The starting design is a nanobody that sits on the β-strands of a blue (type 1) copper domain-containing protein from Acidimicrobiales, possibly one domain of a larger chain.

Target: MALASILALGAVGCSDDDGAVDLSKCKSVAPVDGVTELTITGKNMAFDEECFQIEPGAVEITFVNDDSGVTHNLHVTGPGEVNEATPLERGVVTHVLEVDLVEPGTYKYICDPHPKTMKGNLVVGEVPA

Starting binder: EVQLVESGGGLVEAGGSLRLSCVASGLTSGLRPMAWFRQVPGQEREFVSHISRGGITTYYADSVKGRFTISRDNAKNAMYLQMNELKPDDTAVYYCAAFSRFSGEIDRPSSYAFWGQGTQVTVSS

This is the structural model for those sequences.
């Protein structure tokens, strides 16, 4: 579990471990006027981004379900009892989700019907060494 | 008390341009995503364009894409719609709207909690 076995490698291994975040895959996004804006697209039963690295604060997520006729949502959970989701909707639809991610830590996002193939992380604050 | 006030509408010949403005006051909980909708009498309000709270991300209805540009100036609590290459089919009352505090589809009127009174745009010929 404690991915200590991979710390020395610094590389992505086989990863069915929810506690391990491959930071090399994370897109860094800076806030503008105090708000971090993210876009996450679901297409072909996958999210286009699987990790973001962001600062604590207000976050506006635009979720695009680009799978015509397929039901997707975006469900964000994590520190500070964050538990916010867009409705289950058939694509194509664009939905905005506003969340406050003020507590540092790793937040997760999934598509509720497809949690194994559609998942990702929002790493908030500095990454532990 | 939240108020949104549109201005800049008018009569213009086909192919012309107009710039709409929307000034917001009373939004005590901070910036919100905003949008333009338009309505022809007897029809439902039609989505025109959406802009994120920071102004970075924009979306447009297919019928206006490439001709209209949404922008905002958060220091002035203002949103704008530059409308170029106007067509008679663009004739409508244009409304600005501010998003609710939670989530919603960007192209649904029900996602927006505050609305202006509207400004008439008429494209002749």
């Amino acid at each position: 579990m404690a991915l200590a076995s991979i710390l020395a490698l610094g590389a992505v291994g086989c990863s069915d471990d929810d506690g391990a975040v491959d930071l090399s895959k994370c897109k860094s996004v800076a806030p503008v006027d105090g708000v971090t804006e993210l876009t996450i697209t679901g297409k072909n039963m996958a999210f286009d981004e699987e990790c973001f690295q962001i600062e604590p604060g207000a976050v506006e997520i635009t979720f695009v379900n680009d799978d015509s006729g397929v039901t997707h949502n975006l469900h964000v959970t994590g520190p500070g009892e964050v538990n916010e989701a867009t409705p289950l909707e058939r694509g194509v639809v664009t939905h905005v989700l506003e969340v406050d991610l003020v507590e540092p830590g790793t937040y997760k996002y999934i598509c509720d019907p497809h949690p194994k193939t559609m998942k990702g992380n929002l790493v908030v604050g500095e990454v532990p060494a | 008390e939240v108020q949104l006030v549109e201005s800049g509408g008018g009569l213009v010949e086909a192919g012309g341009s107009l710039r709409l403005s929307c000034v917001a006051s009373g939004l005590t909980s901070g910036l919100r995503p905003m949008a333009w909708f338009r309505q022809v009498p007897g029809q439902e309000r039609e989505f025109v364009s959406h802009i994120s709270r920071g102004g970075i991300t924009t979306y447009y209805a297919d019928s206006v894409k490439g001709r209209f540009t949404i922008s905002r100036d958060n220091a002035k609590n203002a949103m704008y719609l530059q409308m170029n290459e106007l067509k008679p089919d663009d004739t409508a009352v244009y409304y600005c709207a501010a998003f609710s505090r939670f989530s919603g589809e960007i192209d649904r009127p029900s996602s927006y909690a505050f609305w202006g009174q509207g400004t008439q745009v008429t494209v002749s010929s």

Numbering is sequential along each chain and follows no antibody scheme. The binder's CDR3 loop pairs with a target strand through backbone hydrogen bonds, Gly104 to target Val96 and Ile106 to target Thr94. In CDR2, Ser52 and the backbone of Gly54 hydrogen-bond to target Glu37, while Tyr59 rests on target Thr62 and Thr94. Every structure and outcome here is computed, and none has experimental confirmation.

## Round 1: Position 104

What serine in place of Gly104 produces is much weaker predicted binding. The glycine backbone bonds to target His95 and Val96, whereas the serine variant finds no reliable pose. The contacts do not explain why so small an addition costs so much.

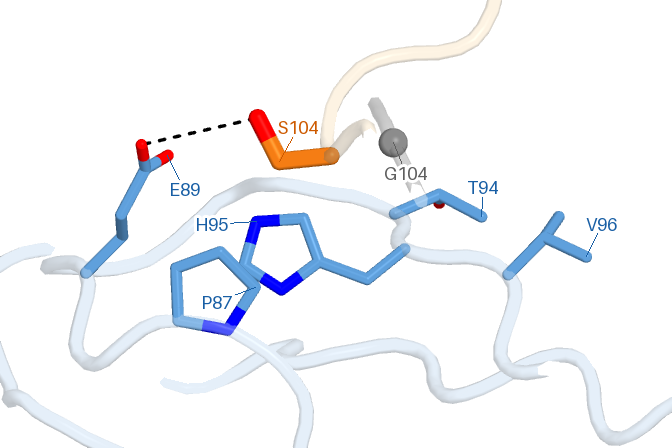
Serine (orange) in place of Gly104 (gray), with target residues including His95 and Val96 in blue. Dashes in these pictures mark polar contacts in a single prediction; some don't hold up in repeat predictions, and the text doesn't count them.

## Round 2: Positions 56, 59 and 103

With tryptophan in place of Ile56, aspartate in place of Tyr59 and arginine in place of Ser103, predicted affinity is far lower than that of the running best. The original residues graze target Glu37, cover target Thr62 and Thr94, and touch target Leu97, respectively. The variant cannot be placed with confidence. Trading a ring for a carboxylate on an acidic surface may hurt, but no edit is isolated.

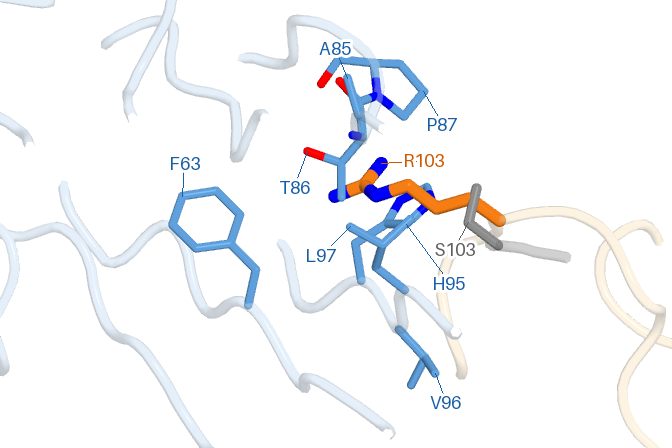
Arginine in place of Ser103, laid onto the earlier pose near target Val96 and Leu97.

## Round 3: Position 104

Consider leucine in place of Gly104. It is predicted to hurt binding badly. The backbone pairing with target Val96 gives way to an uncertain placement, suggesting that hydrophobic bulk alone is not what this site needs.

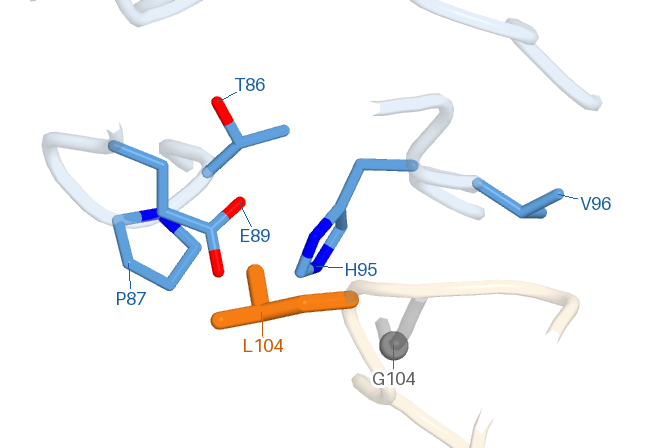
Leucine in place of Gly104, laid onto the earlier pose near target Thr86, Pro87 and His95.

## Round 4: Position 104

Modelled with the target, the variant with lysine in place of Gly104 seems about equal to the starting design, which remains the running best. Lysine keeps the backbone pairing with target Val96, loses the bond to target His95 and adds no packing. The position can evidently hold a long side chain, though the contacts do not show why lysine fares better than serine or leucine.

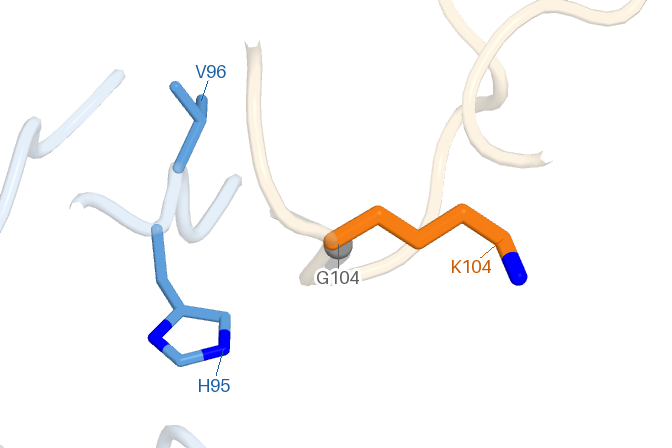
Lysine in place of Gly104, beside target His95 and Val96.

## Round 5: Position 104

Taken on its own, phenylalanine in place of Gly104 is predicted to favor binding, and it enters the running best. The backbone bond to target His95 goes, but the pairing with target Val96 holds, and the ring lies against target Thr86, Pro87 and His95. Proline and histidine offer good surfaces for an aromatic face, which probably explains the gain.

Elsewhere, binder Arg53 and Arg108 form salt bridges with target Glu60 and Glu89, respectively. The backbone of binder Gly55 bonds to target Glu37, and binder Glu105 leaves target Val93.

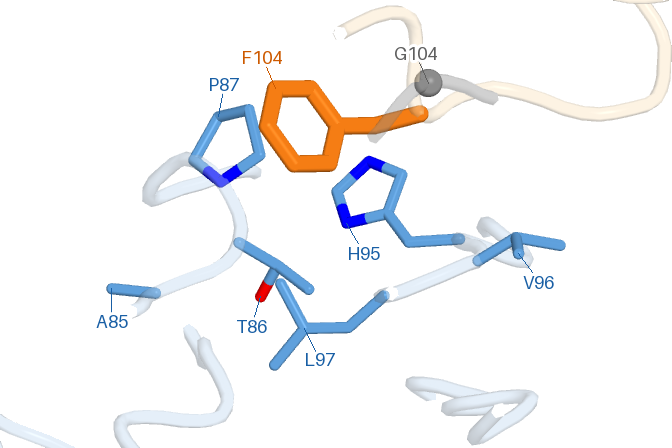
Phenylalanine in place of Gly104, with target Thr86, Pro87 and His95.

## Round 6: Positions 52, 56 and 104

Asparagine in place of both Ser52 and Ile56, with tryptophan in place of Phe104, produces much weaker modelled binding. Before the edits, Ser52 bonds to target Glu37, Ile56 leans on target Val32 and Glu37, and Phe104 covers the patch around target Pro87. Afterward, no dependable pose emerges. The indole may be too large, or the asparagines may unsettle CDR2.

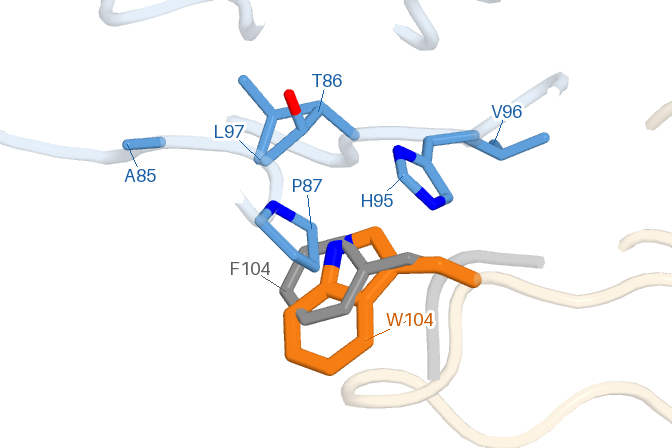
Tryptophan in place of Phe104, with target Thr86, Pro87 and His95.

## Round 7: Position 99

For methionine in place of Phe99, computed affinity falls far below that of the running best. Phenylalanine rests against target Val96, and without it the binder's placement becomes uncertain. Methionine is also hydrophobic, so the ring's shape or rigidity probably matters.

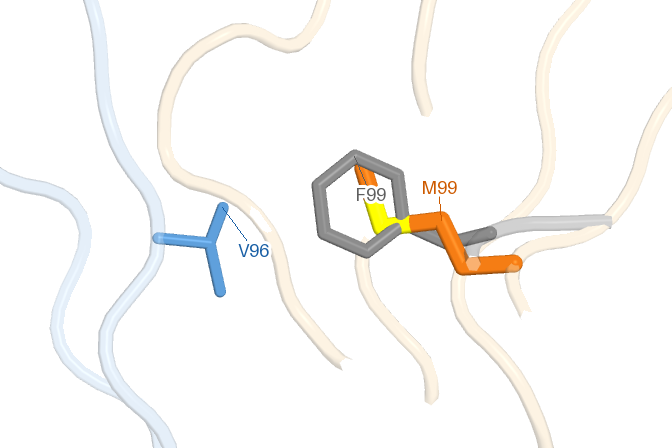
Methionine in place of Phe99, laid onto the earlier pose beside target Val96.

## Round 8: Positions 33, 103 and 108

Take aspartate in place of Pro33, arginine in place of Ser103 and leucine in place of Arg108. Together they severely hurt predicted binding. Pro33 lies at the fringe of target Glu60 and Glu98, Ser103 brushes target Val96, and Arg108 pairs with target Glu89. The variant has no trustworthy pose. Adding an acid near glutamates and removing a salt bridge are both plausible costs.

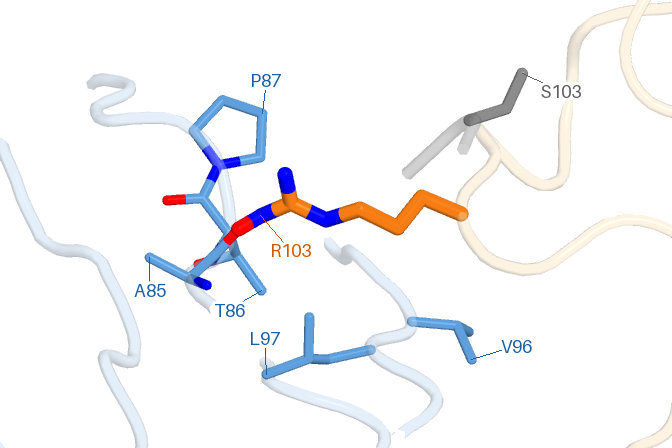
Arginine in place of Ser103, with target Pro87, Val96 and Leu97.

## Round 9: Positions 52, 105 and 106

The variant with arginine in place of Ser52, asparagine in place of Glu105 and valine in place of Ile106 is modelled as a much weaker binder. Ser52 bonds to target Glu37, Glu105 touches target His95, and Ile106 pairs with and covers target Thr94. No convincing arrangement replaces these contacts. Any relief of repulsion between binder Glu105 and target Glu89 seems outweighed, perhaps by crowding at position 52.

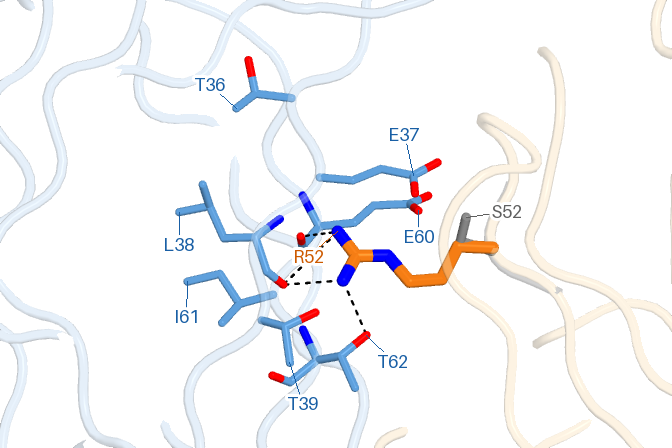
Arginine in place of Ser52, with target Glu37, Thr39 and Glu60.

## Round 10: Positions 33, 52 and 56

Taken together, tyrosine in place of both Pro33 and Ile56 and arginine in place of Ser52 strongly disfavor predicted binding. The old residues meet target Val32 and Glu37 and skim target Glu60 and Glu98, while the variant settles nowhere reliably. Each replacement is larger, so crowding is a reasonable guess.

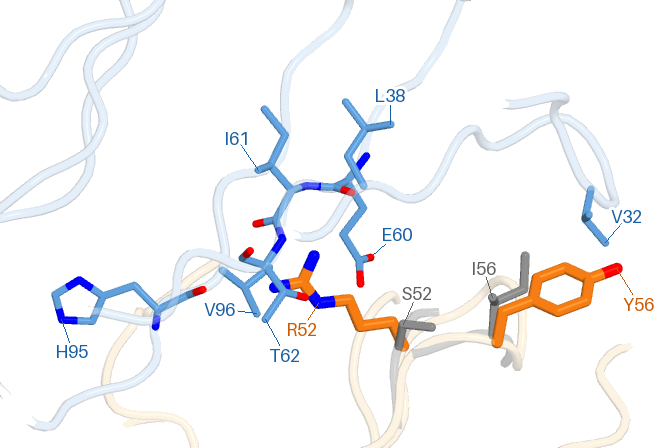
Tyrosine in place of Ile56 and arginine in place of Ser52, laid onto the earlier pose with target Val32, Glu60 and Thr62.

## Round 11: Position 107

What arginine in place of Asp107 produces is tighter predicted binding, and the edit is carried forward. Aspartate has no steady target contact, and arginine only grazes target Thr94, so direct contacts explain little. The charge reversal may suit a target face rich in glutamates.

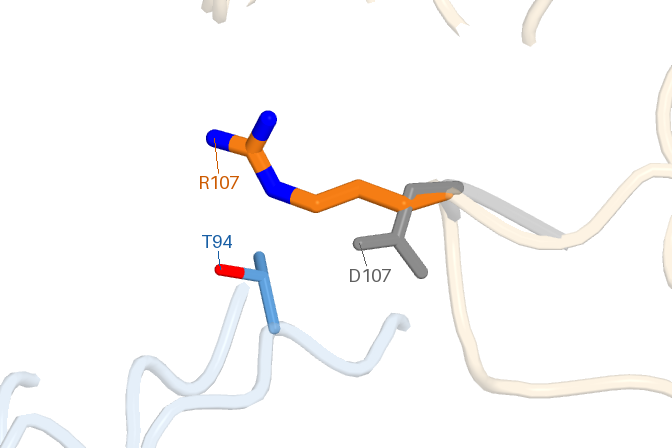
Arginine in place of Asp107, near target Thr94.

## Round 12: Position 59

With phenylalanine in place of Tyr59, computed affinity is higher, and the variant becomes the running best. Both rings lie on target Thr62, Val64 and Thr94. The contacts show no difference, but this methyl-rich patch may prefer a ring without a hydroxyl to desolvate.

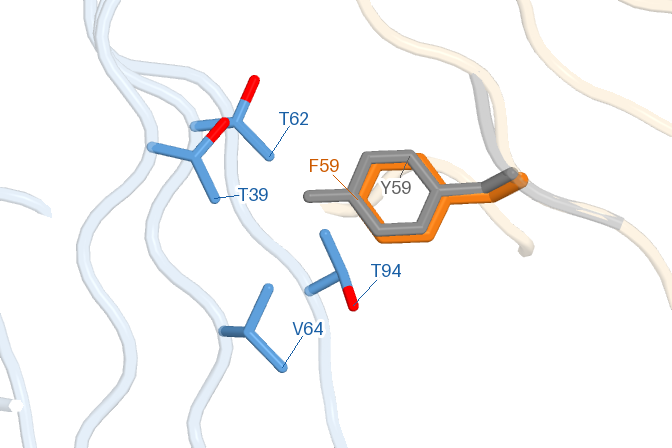
Phenylalanine in place of Tyr59, with target Thr62, Val64 and Thr94.

## Round 13: Positions 59, 99 and 104

Consider tyrosine in place of both Phe59 and Phe104, with methionine in place of Phe99. The combination is expected to hurt binding greatly. Tyr59 loses target Val64, while Met99 still touches target Val96. Tyr104 keeps its backbone pairing but no longer covers target Thr86, Pro87 and His95. Binder Glu105 gains packing and a hydrogen bond at target Thr94. The single edits of rounds 7 and 12 cast suspicion on Met99 and Tyr59, leaving the part played by Tyr104 unclear.

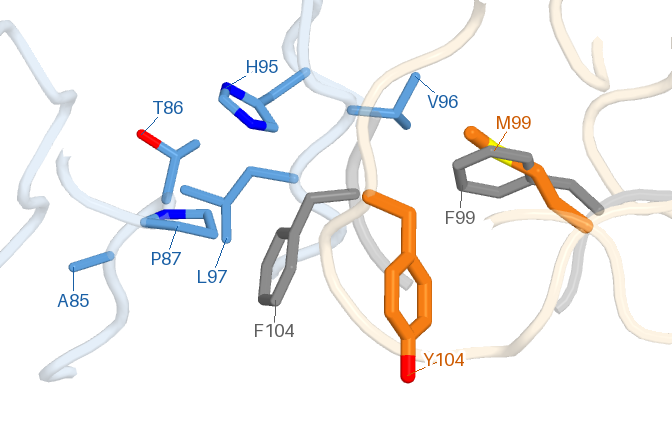
Tyrosine in place of Phe104 and methionine in place of Phe99, with target Pro87, His95 and Val96.

## Round 14: Positions 52, 100 and 104

Modelled in the complex, the variant with glycine in place of both Ser52 and Ser100 and tyrosine in place of Phe104 seems a stronger binder, and all three edits join the running best. Here Tyr104 keeps the phenylalanine's contacts with target Thr86, Pro87, His95 and Val96. Gly52 gives up serine's hydrogen bond and only skims target Glu37 and Glu60. Gly100 brushes target Glu98, where serine has no steady contact.

Meanwhile, the backbones of binder Gly55 and Ile56 gain bonds to target Glu37, and binder Arg32 forms a salt bridge with target Glu98. The glycines may let the loops settle closer, but no edit can take the credit alone.

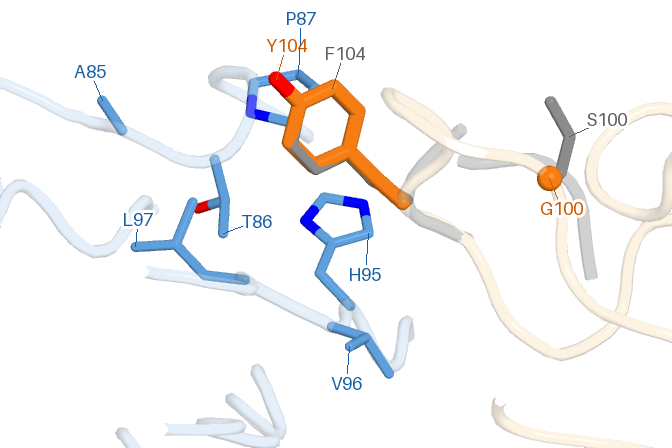
Tyrosine in place of Phe104 and glycine in place of Ser100, with target Thr86, Pro87 and His95.

## Round 15: Positions 55, 99 and 105

As a group, tyrosine in place of Gly55, arginine in place of Phe99 and leucine in place of Glu105 are predicted to disfavor binding heavily. Gly55 bonds to target Glu37, Phe99 covers target Val96, and Glu105 bonds to the backbone of target Thr94 while touching target His95. The variant's pose is unresolved. A charge set against valine is one likely penalty among several.

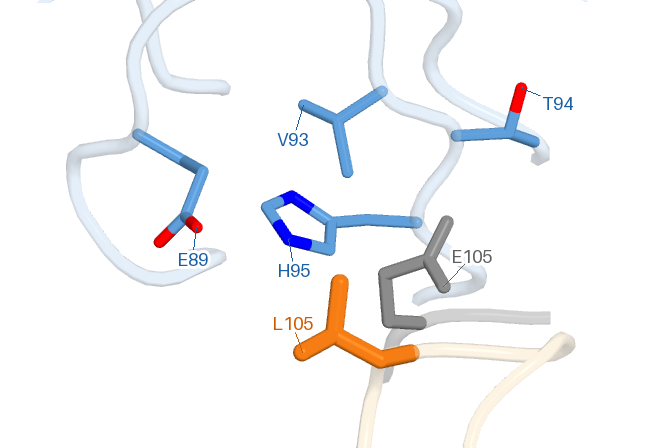
Leucine in place of Glu105, with target Glu89, Thr94 and His95.

## Round 16: Positions 52, 54 and 104

Tyrosine in place of Gly52, arginine in place of Gly54 and phenylalanine in place of Tyr104 produce far weaker computed binding. Gly52 lies near target Glu37, the Gly54 backbone bonds to it, and Tyr104 covers the patch around target Pro87. The variant has no credible placement. Since Phe104 serves well in earlier designs, bulk in CDR2 is the likelier cause.

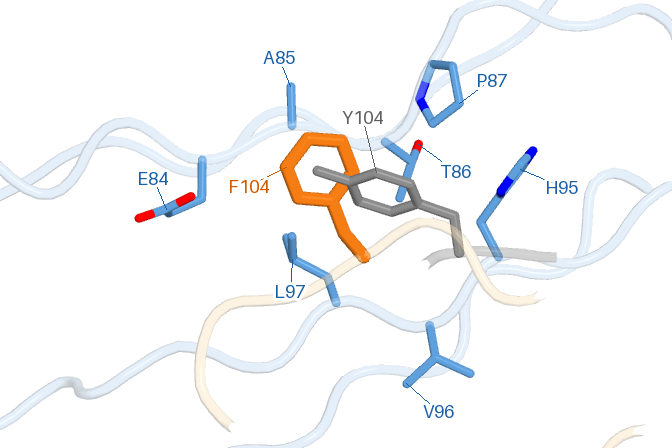
Phenylalanine in place of Tyr104, with target Thr86, Pro87 and His95.

## What the target wants

The overall best is the design from round 14, predicted to bind far better than the start and with a confidently modelled interface. It differs from the start by Gly52, Phe59, Gly100, Tyr104 and Arg107.

Final binder: EVQLVESGGGLVEAGGSLRLSCVASGLTSGLRPMAWFRQVPGQEREFVSHIGRGGITTFYADSVKGRFTISRDNAKNAMYLQMNELKPDDTAVYYCAAFGRFSYEIRRPSSYAFWGQGTQVTVSS

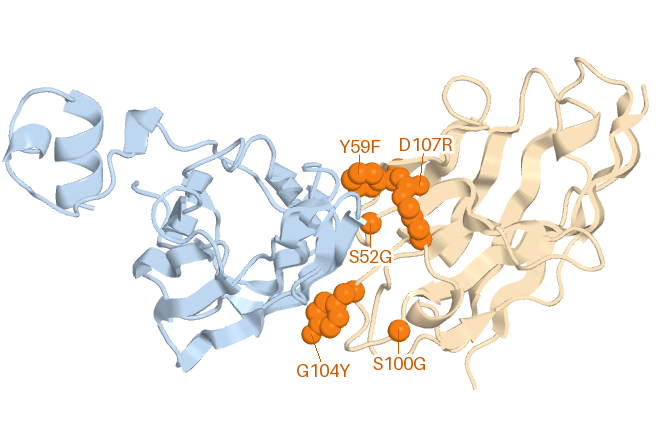
The whole final complex, with the target pale blue, the binder pale orange and the side chains that differ from the start as orange spheres.

The predictions favor backbone pairing from binder positions 104 and 106 to target Val96 and Thr94, surrounded by aromatic packing. They favor phenylalanine or tyrosine at 104 against target Thr86, Pro87 and His95, phenylalanine at 99 on target Val96, and phenylalanine at 59 over target Thr62, Val64 and Thr94.

They also favor a compact, glycine-rich CDR2 whose backbone, from positions 54 to 57, holds target Glu37. Arginines suit the acidic surroundings: binder Arg32 pairs with target Glu98, Arg53 with target Glu60 and Glu98, and Arg108 with target Glu89, while Arg107 helps with little direct contact.

The predictions argue against methionine at binder position 99 and serine or leucine at 104. Bulky residues at 52 and 54 to 56, aspartate at 33 or 59, and arginine at 103 also look unwise, although that evidence comes only from combined edits.